Molecular recognition of undecaprenyl-diphosphatase by a minibinder

A histidine on a loop of undecaprenyl-diphosphatase from Ferrithrix thermotolerans marks the site studied here, between a hydrophobic helical surface and a polar region containing arginines. The binder has 64 residues. All structures and outcomes are computed, so every statement about binding is a prediction from a modeled interface, not a measurement.

Target sequence: MRVFDRDATASRNKIIEIVSRLDSAVDSAFEPLRHKEGANKLFYSASALADHSIIWFIVALSLYFLRPRYKKEALQAAAILFAESGFVNVIVKTIFRRQRPIHVGDRPLPLRQPLTSSFPSGHATAATCAAVLFGDVKYLKWPIRIFAATVVMSRVHVKIHHASDVIAGVGVGWVFANVAKRTVTKVFGGSN

Starting binder: MSAEQMIKFVKAHASDDPDFKELMRLYGKIQDGLITEEDWEEMEYYAKKIKEKFGLDLSFFLGI

Co-folded model of the target and the binder:
């Protein structure tokens, strides 16, 4: 370690420590709920319903047939959710194929935890995307937001993702959905 | 994505089709961050079968 390498390593160690403390704090906050039957039913069901984004496509399809006023929004939401999955999956495929670390023995912290903590949660990304997309539909905005938040939190509750993975997923989903909405508006002349 | 494609996607989930179940199992591994290189290759195989069987082109959705 040279002097300037030491400074970069110290900064990375501080970030890893902060992320690890956040992950541990959030996980500990969920621990009492993991012993409650009602919380388990809620979070395991929310996670299962959001598998493969199926619930969000069911919402879009229901909106398409049952709310004619929002037929355009339903098709746009389905298209953007479909694209979101493809975009995130391409990034995941590229990262895994090109960024597998080899120098595990030189690190002060477990390698697996930093990689796991930084990996975006796909459930959280899709749920956040859906919350943005269905936010323009009257009477659906708040039910979808509440359910999406439940799906996001469920990933930590069921111990599949750390809080940081979920937060990264929320960020990715929010940015993607807003960029995609603006792109659709510019290309197709808005939400006439 | 058309309404017809949305209907096909939801119907495929409701089916007991073993190829679709396997494809969705592999997709779930992406969402959980547990996907391997072998899983990506299997996903291409099953995506082709689902396109033939259901008329669903899921290549873009899956990132392949």

That histidine, target H52, initially meets the binder's first two helices. The first helix also covers target F57 and L61, the second reaches target H123 and R155, and the C-terminal loop lies along target F82 to N89. Every edit is made in the binder, on the best design so far.

1. H13M with G28D is predicted to be beneficial, and both are carried forward. In the first helix, M13 trades the histidine's hydrogen bond to target H52 for packing against it, and still touches target I54. In the second, D28 hydrogen-bonds to H52, which glycine only grazed. The pair may supply both nonpolar cover and a polar partner for the ring, though neither edit is tested alone.

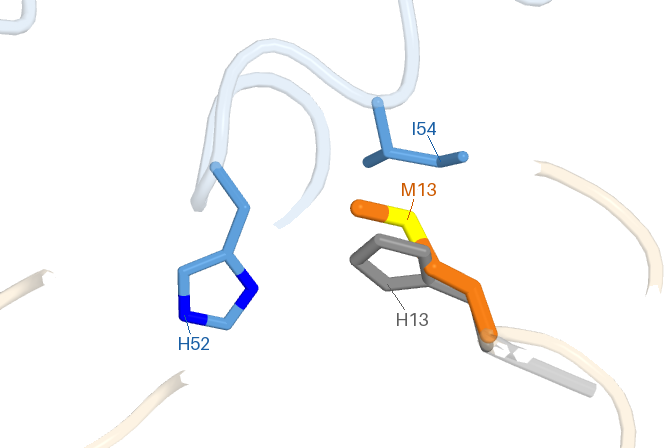
H13M beside target H52 and I54, with the old side chain gray, the new one orange and target residues blue. Throughout, dashed lines are the polar contacts of just the one model drawn; some don't hold up in repeat predictions, and the text doesn't count them.

2. I30F with L62Q falls far behind in the prediction. Binder I30 rests on target N89 and V92, while L62, in the C-terminal loop, hydrogen-bonds to N89 through its backbone. The candidate has no reliable pose, so the added aromatic bulk and the loss of leucine both remain suspects.

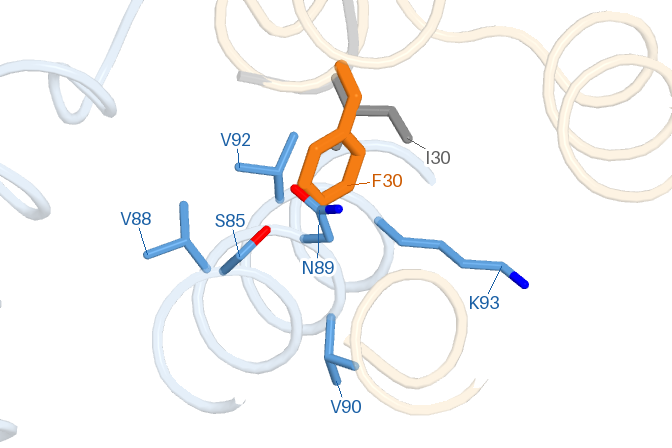
I30F, overlaid on the earlier pose, near target N89, V92 and K93.

3. The calculation strongly disfavors Q31K with L34E. Binder Q31 hydrogen-bonds to target N89, and the loop residue L34 only brushes target T116. No dependable pose emerges. Lysine may be unwelcome in a region that includes target R155, but its effect cannot be separated from that of the new glutamate.

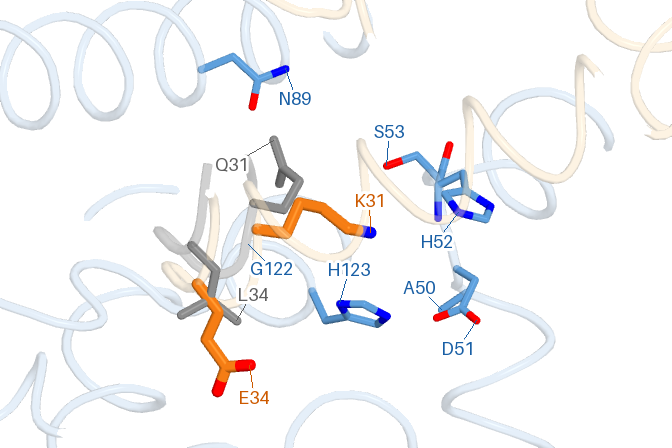
Q31K and L34E, with target H52, N89, G122 and H123.

4. I35M with D57M ranks much lower. Both are peripheral loop positions, with I35 just reaching target F96 and D57 just reaching target F82. The model cannot place the candidate with confidence, and such slight contacts do not explain the loss.

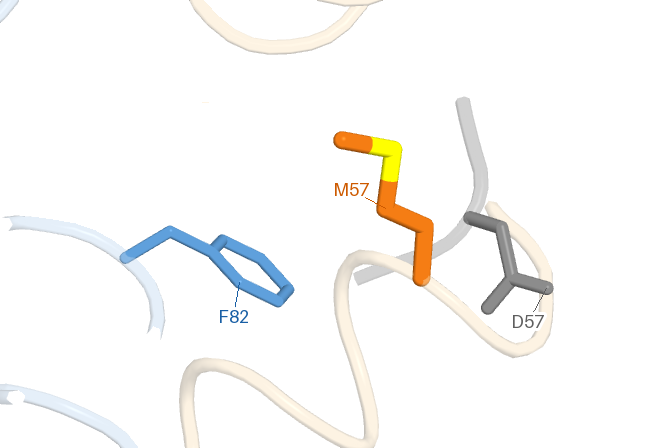
D57M near target F82.

5. D57N with L62A is predicted to be strongly deleterious, and its pose is uncertain. The pair removes a charge near target F82 and shortens the residue whose backbone meets target N89. Alanine could make the same bond, so the cause may lie in the shape of the binder's loop.

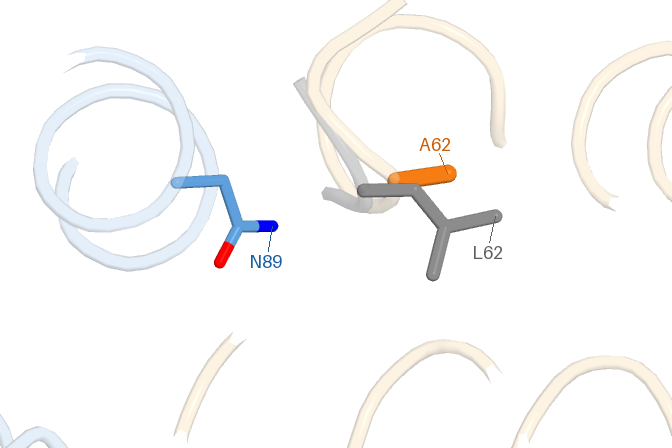
L62A beside target N89.

6. M6L comes out ahead in the prediction and is kept. In the first helix, leucine retains methionine's contacts with target A60, L61 and A78, and exchanges target Y64 for F57. A compact, branched side chain plausibly fits this nonpolar patch better. Elsewhere, binder D32 settles against target I160, and the gain comes despite binder D28 approaching the like charge of target D51.

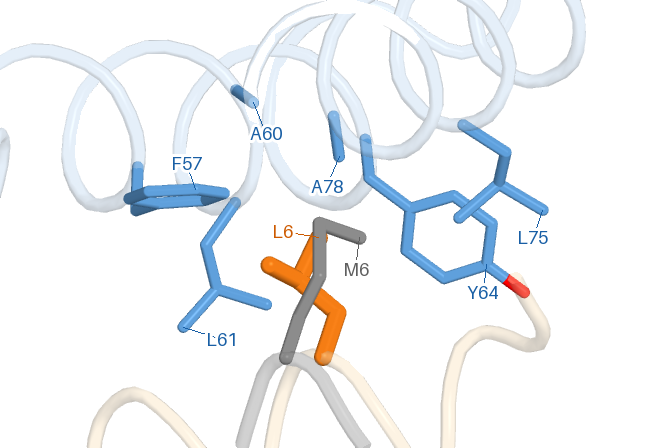
M6L among target F57, A60, L61, Y64 and A78.

7. I30V with Q31E is favored by the calculation, giving a new best design so far. The smaller V30 still covers target N89 and V92. Residue 31 gives up its hydrogen bond to N89 but, as glutamate, forms a salt bridge with target R155, hydrogen-bonds to the side chain and backbone of target H123, and reaches target H161 through its own backbone. Charge complementarity is a likely explanation, although valine may contribute.

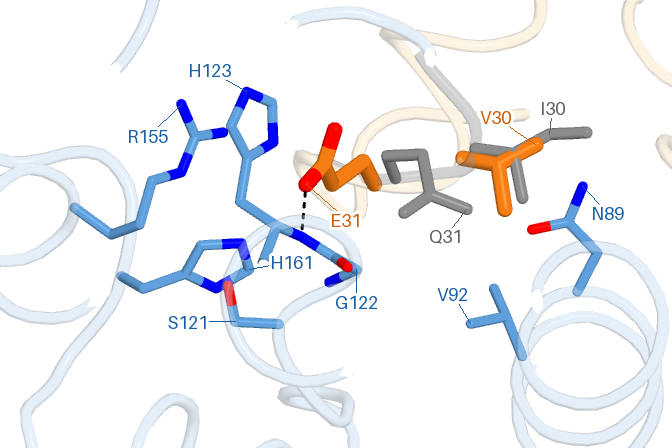
Q31E and I30V, with target N89, V92, H123, R155 and H161.

8. L6F with V10S ranks far lower, with no trustworthy pose. Binder L6 and V10 lie a helical turn apart, both against target F57 and L61. Phenylalanine may crowd this patch, or serine may leave it poorly covered and place a hydroxyl among hydrocarbons.

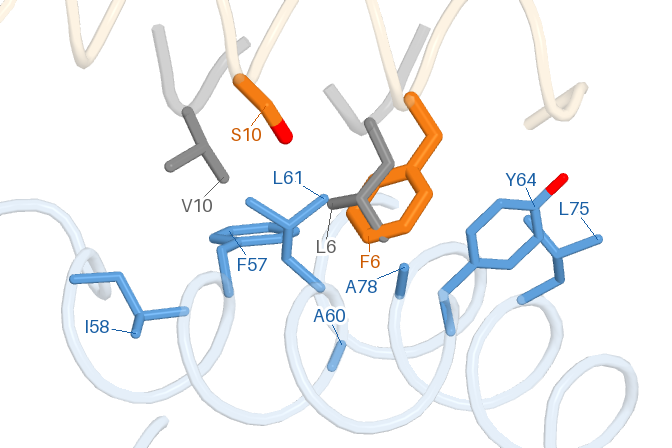
L6F and V10S, with target F57, I58, A60 and L61.

9. For M1Y with D28N, the prediction is strongly deleterious. The binder's N-terminal methionine lies on target A78, A79 and F82, and D28 hydrogen-bonds to target H52. Without a credible pose, it is unclear whether the rigid ring or the neutral amide is responsible. Removing the like charge near target D51 is not enough to rescue the pair.

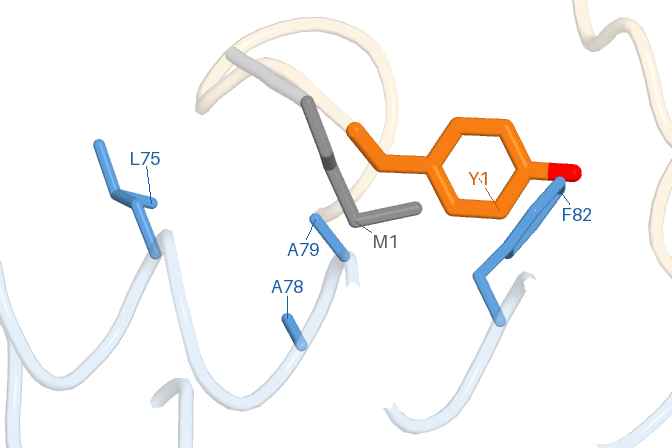
M1Y, overlaid on the earlier pose, near target A78, A79 and F82.

10. M1L with E37W comes out far behind in the prediction. Leucine touches the same target residues as methionine, A78, A79 and F82. In the third helix, tryptophan lies against target F96 and R100, which glutamate hardly reached. The contacts do not account for the result, although losing an acid near an arginine could matter.

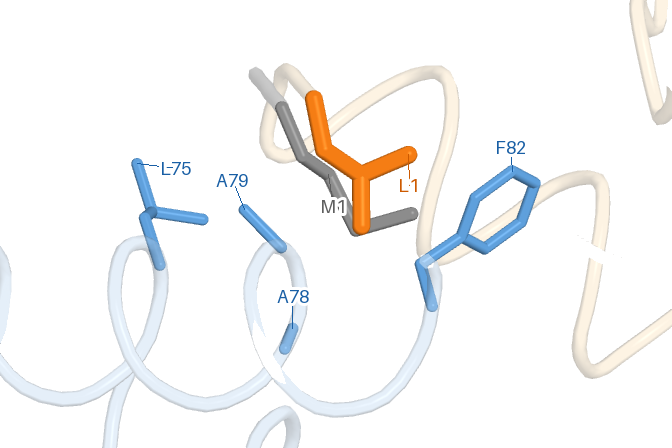
L62's opposite end of the chain: M1L beside target A78, A79 and F82.

11. L62S alone is strongly disfavored by the calculation. Its backbone hydrogen bond to target N89 survives, but neighboring binder F61 loses its packing on target F57 and its backbone hydrogen bonds to target S85 and G86. Leucine therefore seems to hold the loop in position, which would also fit the poor results of the candidates carrying glutamine or alanine here.

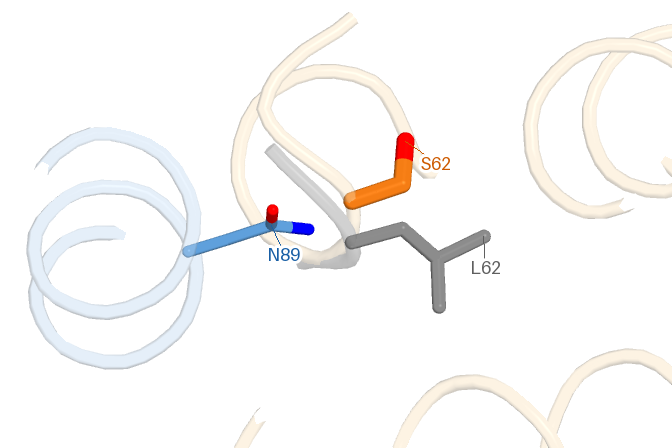
L62S beside target N89.

12. D57K ranks lower. Lysine, like aspartate, makes only glancing contact with target F82, so direct contacts offer no explanation. Aspartate may serve the binder's own loop structure or charge balance, a reading consistent with the methionine and asparagine candidates.

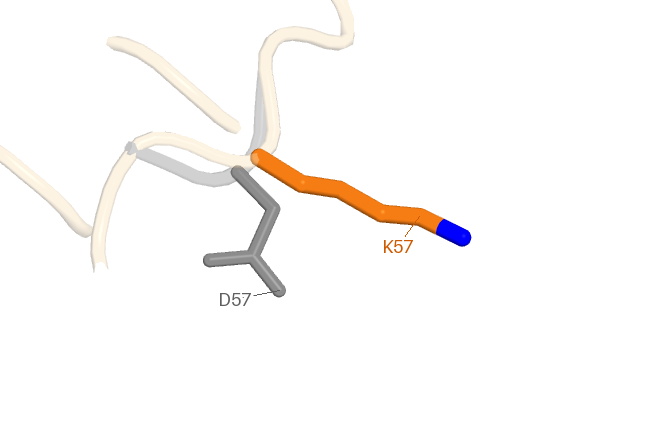
D57K, with no target residue close enough to be drawn.

13. L6D with E31Q is predicted to be highly deleterious, and no convincing pose is found. Aspartate brings a charge to the position facing target F57, A60, L61 and A78, while glutamine cannot keep the salt bridge to target R155. Glutamine was tolerated in earlier designs, so burying aspartate may be the larger cost, but the pair does not establish this.

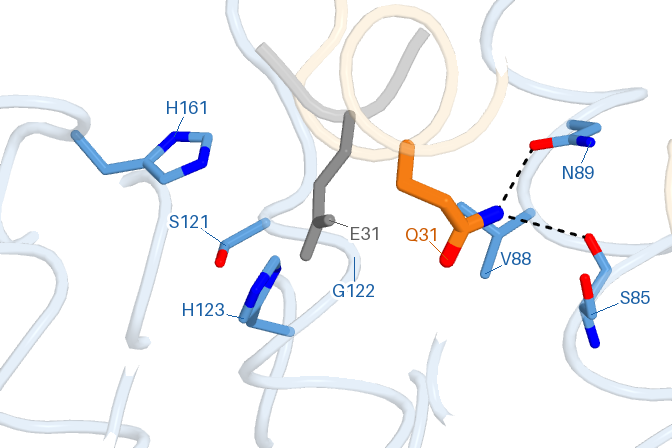
E31Q, with target N89, G122, H123 and H161.

14. The calculation places M13Q with M24I far behind. Both binder methionines lie against target H52, with M13 also touching target I54 and M24 hydrogen-bonding to H52 through its backbone. The new pose is unresolved. Glutamine may cover the ring and I54 less well, or the branched isoleucine may fit poorly where a flexible chain sat.

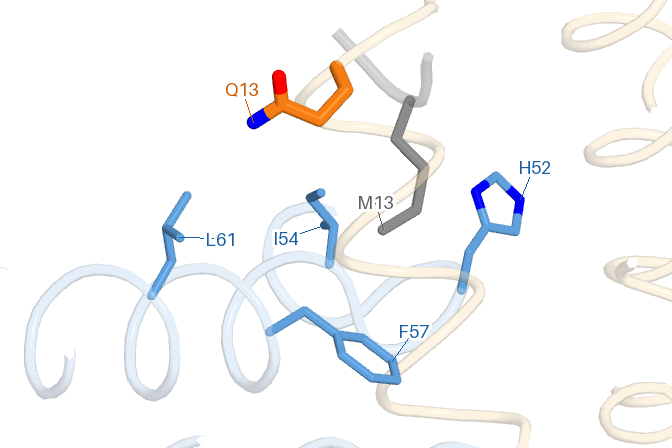
M13Q, overlaid on the earlier pose, near target H52 and I54.

15. D28N with W40Q ranks much lower. Asparagine keeps the hydrogen bond to target H52 and removes the like charge near target D51, but no longer packs against the histidine. In the third helix, tryptophan covers target N89 and K93, whereas glutamine scarcely reaches K93. Binder V30 also loses target V92. Reduced packing is a plausible cause, though neither edit is isolated.

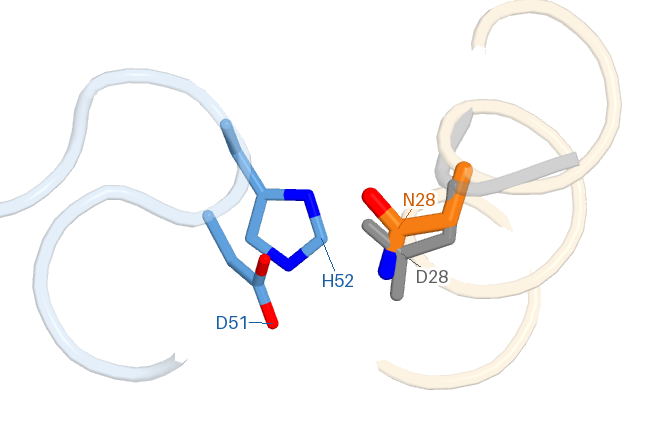
D28N beside target D51 and H52.

16. D32N with F60L is predicted to be beneficial, and both are retained. At the end of the second helix, N32 gives up aspartate's salt bridge to target R155, instead touching target P114 and making a backbone hydrogen bond to target T116. In the C-terminal loop, L60 keeps target F82 and adds target A83 and a backbone hydrogen bond to target G86. Binder E31 still pairs with R155, which may make a second acid dispensable, but either edit could drive the gain.

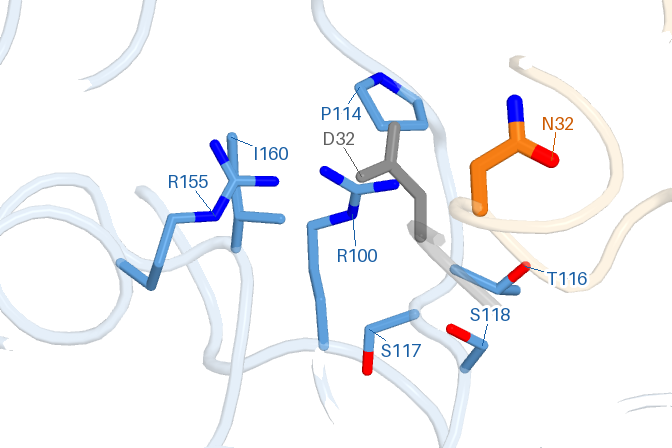
D32N, with target P114, T116, S118 and R155.

17. D28L with E31Q is heavily disfavored by the calculation. In the best design so far, D28 hydrogen-bonds to target H52 and now forms a salt bridge with target R112. Binder E31 pairs with target R155 and hydrogen-bonds to target S118 and H123. The candidate lacks both acids and has no reliable pose, suggesting that at least one of these charges matters.

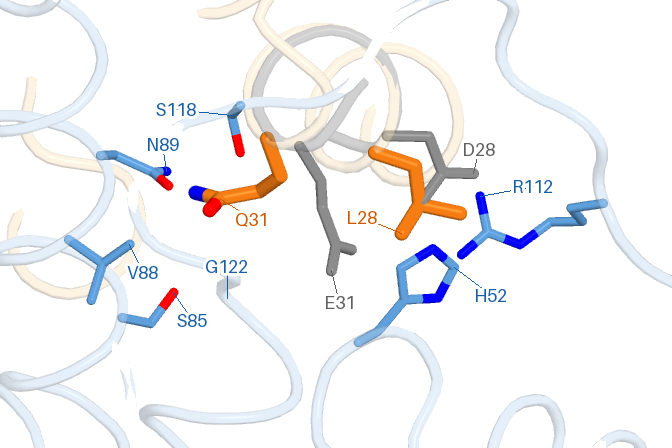
E31Q and D28L, overlaid on the earlier pose, with target H52, R112 and S118.

The best design overall is candidate 16, carrying M6L, H13M, G28D, I30V, Q31E, D32N and F60L. It ranks far higher than the starting binder, and its interface is predicted with confidence.

Final binder: MSAEQLIKFVKAMASDDPDFKELMRLYDKVENGLITEEDWEEMEYYAKKIKEKFGLDLSLFLGI

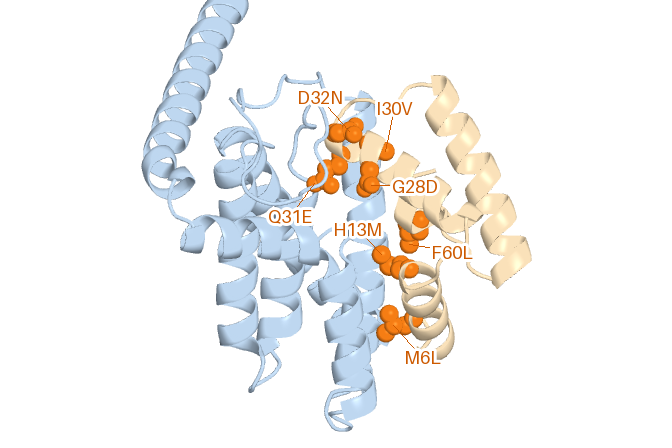
The whole final complex, with the target pale blue, the binder pale orange and side chains that differ from the start as orange spheres.

The predictions favor a binder that covers the hydrophobic surface at target F57, L61, A78 and F82 with nonpolar side chains: methionine at binder position 1, leucine at 6 and 60, valine at 10 and phenylalanine at 61. Around target H52, they favor methionines at binder positions 13 and 24 and aspartate at 28, which also reaches target R112. Glutamate at binder 31 suits target H123 and R155, while 32 can be neutral. Binder V30 and W40 cover target V92 and K93.

The calculation argues against replacing binder L62 with a small or polar residue, or D57 with lysine, although neither side chain has much direct contact. It also cautions against charge or aromatic bulk at binder 6, a polar residue at 10, and loss of the acids at 28 and 31. These last warnings come from paired edits, and are less certain than the single-edit evidence for M6L and for keeping D57 and L62.